The target is thiol reductase thioredoxin from Salipaludibacillus.

Target sequence: MKKIDSREQLLNKLNTEPQIWVYFYAPMCGTCEIARSFIKMVEQVRENEFVHEVDLNFLKNEAFQWEVQSVPCLIYFERGEPQKKLYAFESVSTVFEFTSDQNSAKKGD

Starting minibinder sequence: SRLRRIARMARENPDFFERHGLGSSVREFLAFFDAGETDSKKRLDMILIAFYLELRFRALKAAQ

Here is the predicted structure of the unmutated complex.
Amino acid sequence: MKKIDSREQLLNKLNTEPQIWVYFYAPMCGTCEIARSFIKMVEQVRENEFVHEVDLNFLKNEAFQWEVQSVPCLIYFERGEPQKKLYAFESVSTVFEFTSDQNSAKKGD
Amino acid sequence: SRLRRIARMARENPDFFERHGLGSSVREFLAFFDAGETDSKKRLDMILIAFYLELRFRALKAAQ
Repeated sequence: MKKIDSREQLLNKLNTEPQIWVYFYAPMCGTCEIARSFIKMVEQVRENEFVHEVDLNFLKNEAFQWEVQSVPCLIYFERGEPQKKLYAFESVSTVFEFTSDQNSAKKGD
Repeated sequence: SRLRRIARMARENPDFFERHGLGSSVREFLAFFDAGETDSKKRLDMILIAFYLELRFRALKAAQ
């Protein structure tokens, strides 16, 4: 995962990238570490580091606007708008399937 | 056969995977594989973990 170190860095990426995956965490969150491991496994299998991670504490107003209810949370954004969210990181296949629609490559199947 | 090859690789290199923090992933994969899991979701989990272990093994060996 690519780390986002500030609110301004995230907002800039949302303004410039037509599609972006953002993983929201907080410090001292055990379930966040489990979710992080599943995302990293999916990135390895897809051979693509496509998820940005950010501390939700940088984003007080945005968390409210995007209706982020808890961490861990993975959000897919299109043109700066949240399209879908994952809260229940049940297994690696849960994350794999959640990310499939925008990562499905029609390479010779 | 690919899953069988990965299972052999995992069984033949236990200390290598433990040393690189992958021991729990190996144990989870082998538990699914040895059980002959047929549930589609659990089978997908097994396959994803297997491919992850193969890619990690190749990358870590290449870095030696």

All structures and changes in binding described here come from computation, not from measurement.

The first candidate, L55K, is strongly favored by the calculation. On the binder's fourth helix, Leu55 only grazes the target's Gln44, Val45 and Glu47. Lysine lies against these residues and forms a salt bridge with Glu47, while the neighboring binder residue Arg56 settles against Gln44. Lysine probably suits the site because its hydrocarbon stem can pack while its charged tip reaches the acid. This candidate becomes the reference, the best design so far, on which further swaps are made and judged.

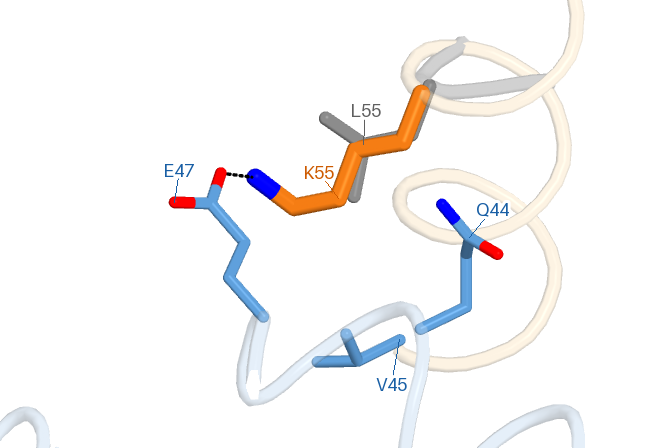
L55K beside target Gln44, Val45 and Glu47, with the old side chain in gray, the new one in orange and target residues in blue. Dashes in these pictures mark polar contacts in a single prediction; the text counts only contacts that most of the models share.

R56D is expected to reduce affinity sharply. The binder's Arg56 rests against target Gln44, but with aspartate there the complex cannot be modelled reliably. A short, acidic side chain may both lose that contact and be unwelcome near the target's Glu47.

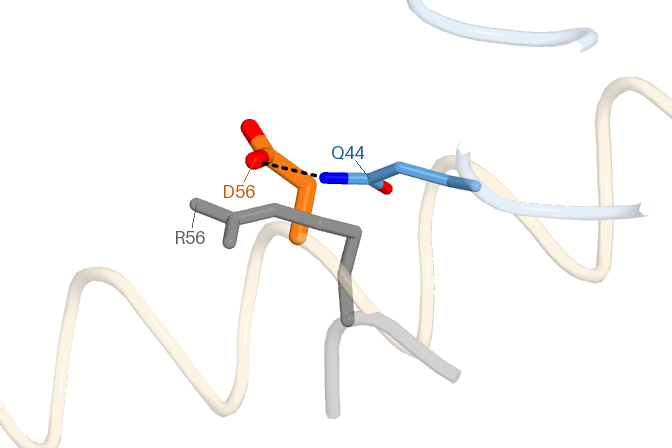
R56D with target Gln44.

With L48F, the candidate comes out far behind in the prediction. Leu48, midway along the binder's fourth helix, nestles against target Val92, Ser93 and Phe96, whereas phenylalanine leaves the binder without a dependable placement. Both side chains are hydrophobic, so the likely problem is fitting a large, rigid ring into leucine's space.

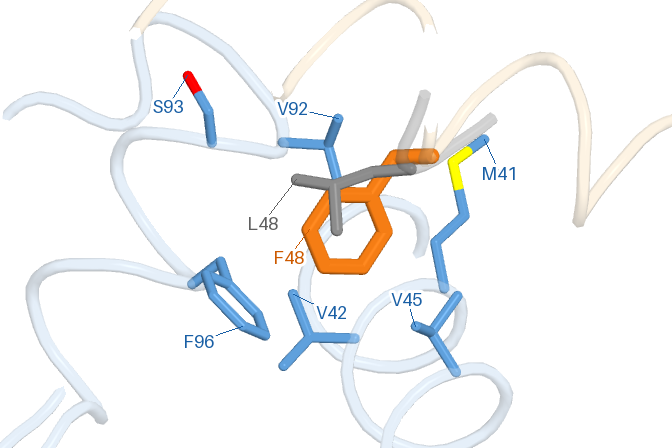
L48F among target Met41, Val42, Val45, Val92, Ser93 and Phe96.

The swap K55M is predicted to be very harmful. Methionine lies against target Gln44, Val45 and Glu47 as lysine does, but it cannot form the salt bridge. Because the packing survives, the comparison suggests that much of lysine's value lies in its charged tip.

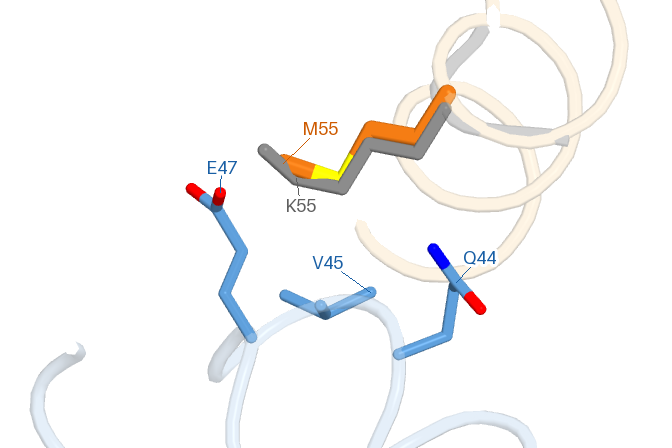
K55M next to target Gln44, Val45 and Glu47.

The calculation heavily disfavors D45E. The binder's Asp45 hydrogen-bonds to target Ser91 and Ser93, including the backbone of Ser93, and leans on Val92. Glutamate keeps the charge, yet yields no trustworthy model of the complex. Hydrogen bonds depend on distance and angle, and one extra methylene group plausibly pushes the carboxylate out of position.

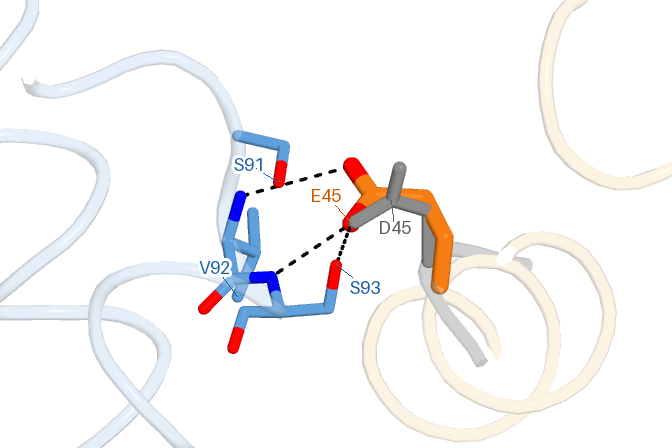
D45E with target Ser91, Val92 and Ser93.

F51L is expected to enhance affinity. Phe51, also on the binder's fourth helix, makes only glancing contact with target Val45, whereas leucine sits snugly against it. The smaller, branched side chain seems to match the valine better than a flat ring does. The reference now carries L55K and F51L.

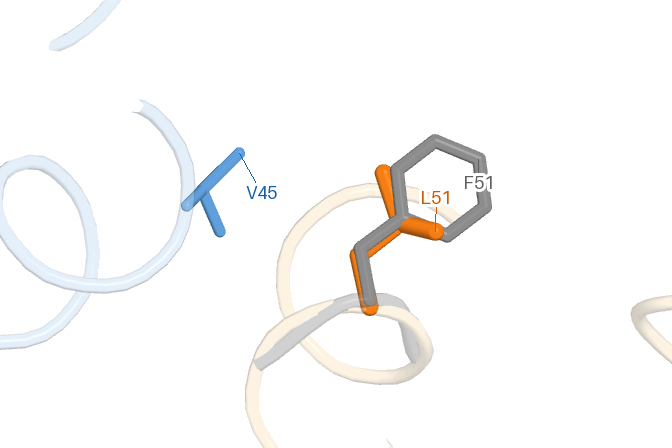
F51L beside target Val45.

The candidate with K55N falls behind in the prediction. Asparagine makes a hydrogen bond to the backbone of target Gln44, but gives up lysine's packing and its salt bridge to Glu47. The new bond apparently does not repay the loss of reach and charge.

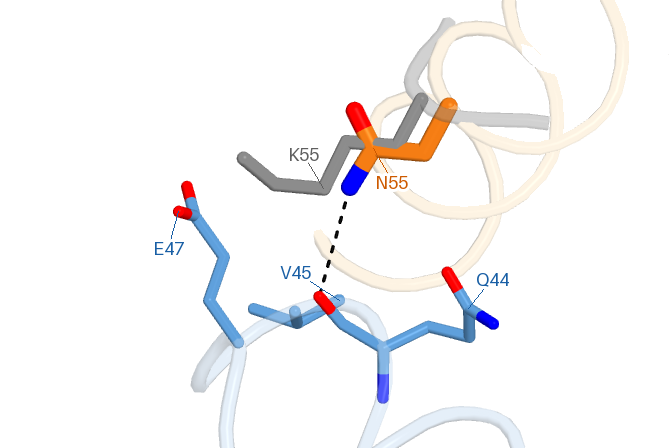
K55N near target Gln44, Val45 and Glu47.

Y52F is predicted to be harmless, though it brings no clear gain. Phenylalanine rests on target Met41 and Gln44 just as the binder's Tyr52 does, which suggests that the ring does the work and the hydroxyl adds little. The reference keeps tyrosine.

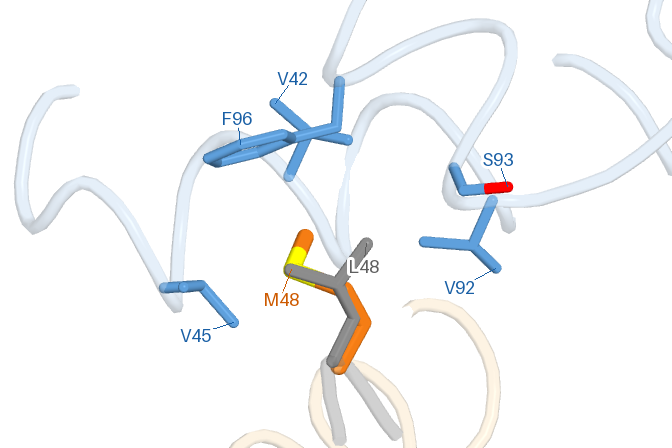
Y52F with target Met41, Gln44 and Val45.

Lower affinity is expected from K55Q. Glutamine lies against target Gln44 and hydrogen-bonds to it, but lysine's contacts with Val45 and Glu47 disappear. Like methionine and asparagine, it is neutral, which strengthens the inference that this position benefits from a positive charge facing Glu47.

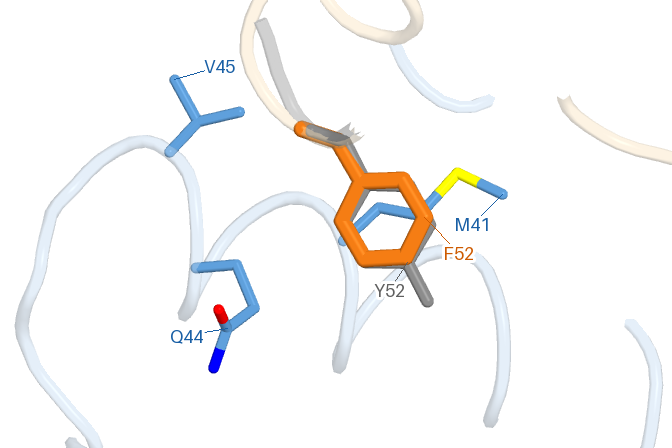
K55Q alongside target Gln44, Val45 and Glu47.

K41Q is disfavored by the calculation. In the current reference, Lys41, early in the binder's fourth helix, hydrogen-bonds to target Ser91, Ser93 and Thr94. Glutamine retains only the bond to Ser93. Lysine's longer chain and ammonium group probably serve this cluster of hydroxyl-bearing residues better than an amide can.

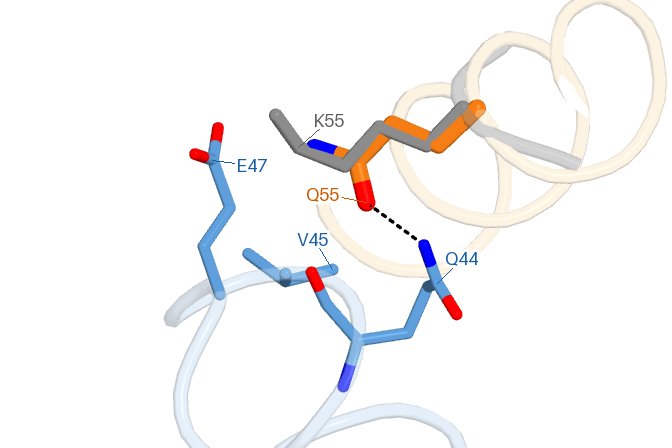
K41Q among target Glu90, Ser91, Ser93, Thr94 and Glu97.

The prediction puts R56E behind the reference. Glutamate hydrogen-bonds to target Gln44, where arginine lies against it. Both acids tried at this binder position fare worse than arginine, so negative charge may be a liability here. Glutamate's greater reach could explain why its setback is milder than aspartate's, although the two are judged against different references.

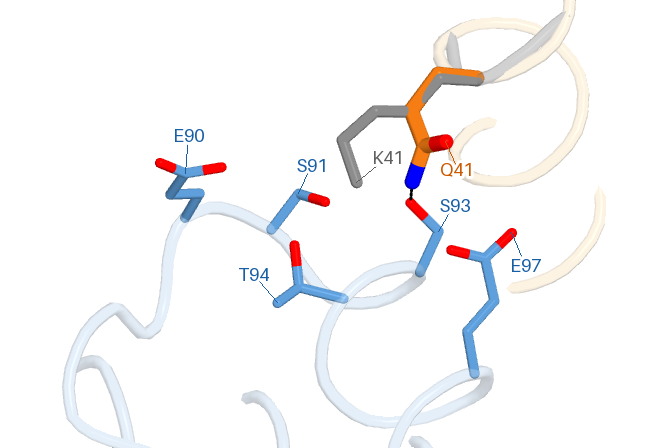
R56E next to target Gln44.

S25M is predicted to be harmful. Ser25, on the binder's third helix, just brushes target Met41, and methionine makes fuller contact with it. The contacts do not explain the loss, but they show that added packing is no guarantee of a better prediction.

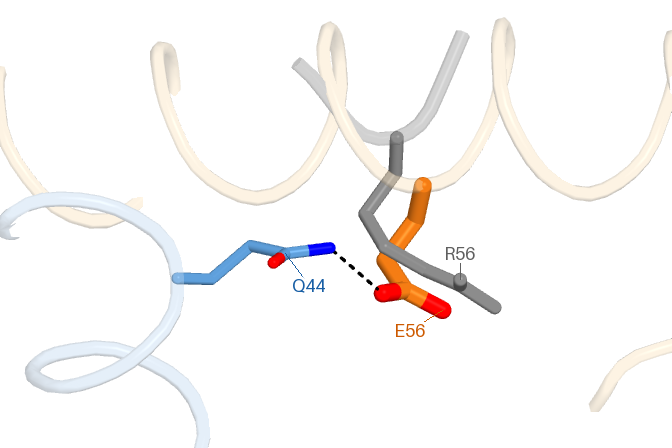
S25M beside target Met41.

A large drop in affinity is expected for Y52R. The binder's tyrosine ring lies on target Met41 and Gln44, and with arginine in its place no convincing bound arrangement emerges. Since phenylalanine is tolerated, the likely cause is the exchange of an aromatic surface for a flexible, charged chain beside a nonpolar methionine.

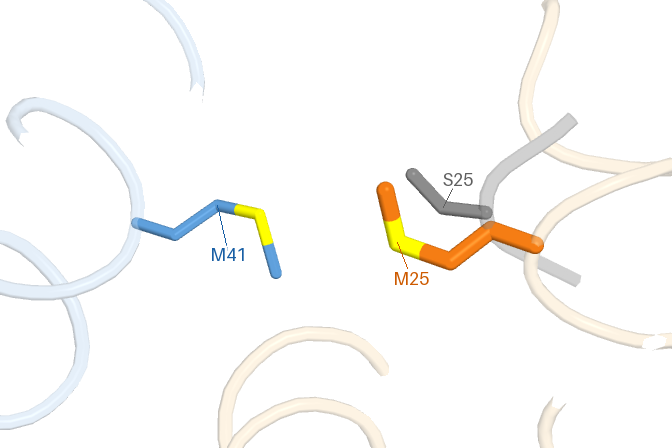

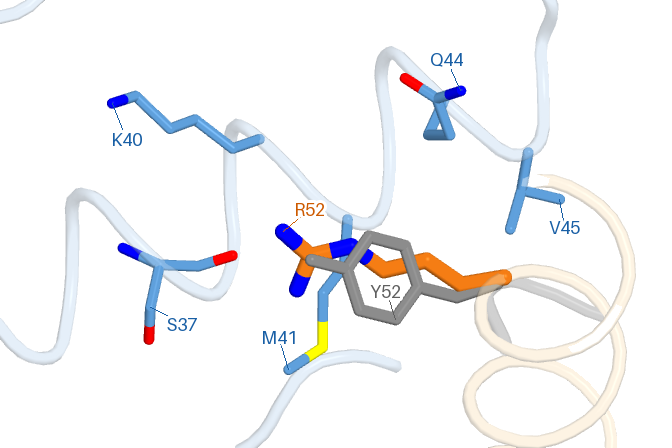

Y52R laid onto the earlier design's pose, with target Ser37, Lys40, Met41, Gln44 and Val45.

S25N comes out ahead in the prediction. Asparagine, like the serine it replaces, only skims target Met41, so the contacts offer no reason for the gain. This swap joins L55K and F51L in the reference.

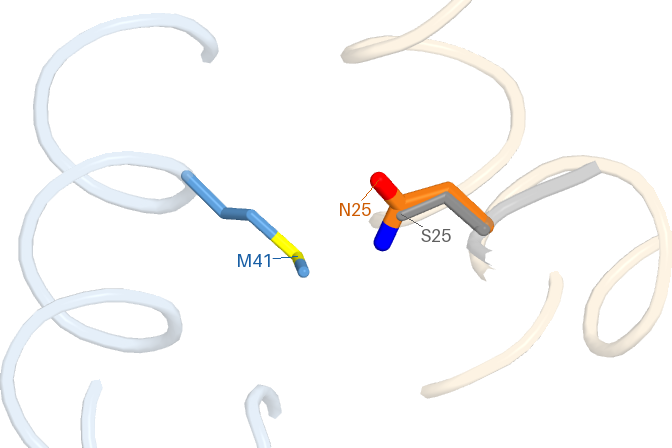
S25N with target Met41.

On this reference, L48M is strongly disfavored by the calculation. Leucine's fit against target Val92, Ser93 and Phe96 gives way to a complex that cannot be placed with confidence. The same swap is also tried on the previous reference, directly after K55N, with an equally large predicted loss and an equally uncertain complex. Methionine is close to leucine in size but unbranched and more flexible, so, together with phenylalanine's result, this points to a need for leucine's particular shape.

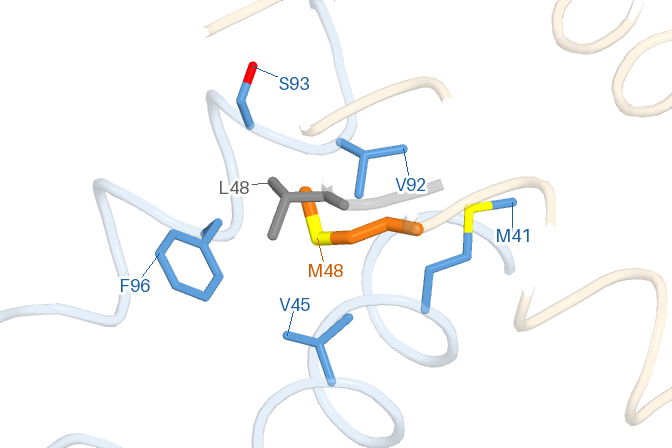
L48M among target Met41, Val45, Val92, Ser93 and Phe96.

K41E is expected to reduce affinity greatly. The binder's lysine hydrogen-bonds to target Ser91, Ser93 and Thr94, while glutamate keeps only a faint contact with Ser93. It also brings negative charge toward the target's Glu90 and Glu97, which may be why it costs more than neutral glutamine.

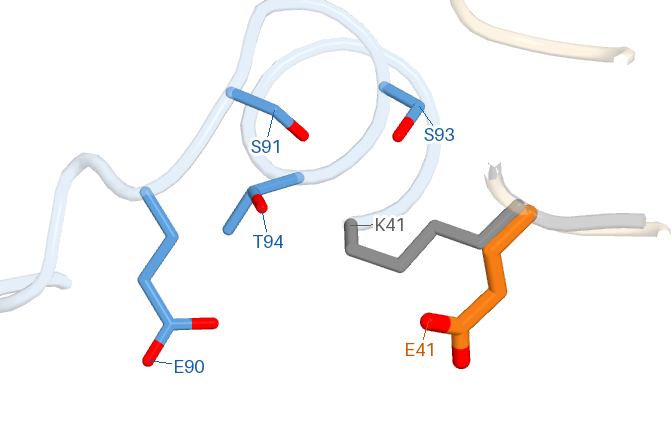
K41E near target Glu90, Ser91, Ser93 and Thr94.

The best design overall combines S25N, F51L and L55K. It is far ahead of the start in the prediction, and its interface is modelled with confidence.

Final sequence: SRLRRIARMARENPDFFERHGLGSNVREFLAFFDAGETDSKKRLDMILIALYLEKRFRALKAAQ

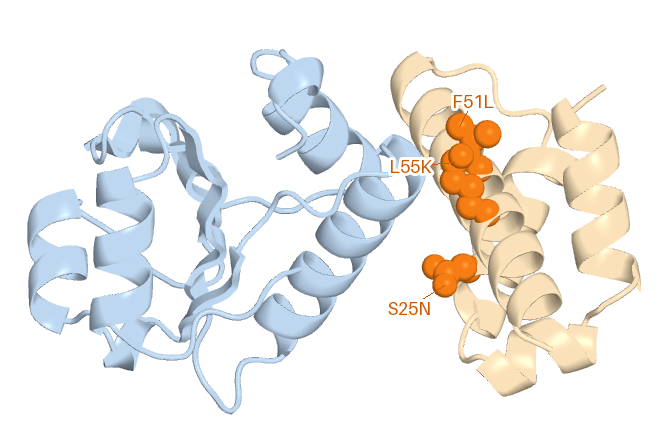
The whole final complex, with the target in pale blue, the binder in pale orange and side chains that differ from the start as orange spheres.

Against this target, the predictions favor an interface carried by the binder's fourth helix. At one end, Lys41 and Asp45 hydrogen-bond to the target's stretch from Ser91 to Thr94, the first calling for a long, positive donor and the second for a short acid. Binder Leu44 lies against target Ser93 and Glu97, though no swap tests it.

In the middle, the favored side chains are hydrophobic and specific in shape: Leu48 against target Val92 and Phe96, Leu51 against target Val45, and tyrosine or phenylalanine at position 52 against target Met41 and Gln44. At the other end they are long and positive, with Lys55 pairing with target Glu47 and Arg56 resting on target Gln44. Away from this helix, asparagine is preferred at binder position 25, for reasons that remain unclear.

On the binder, the predictions argue against acids at 41 or 56, neutral replacements for the lysines at 41 and 55, a longer acid at 45, phenylalanine or methionine at 48, arginine at 52 and methionine at 25.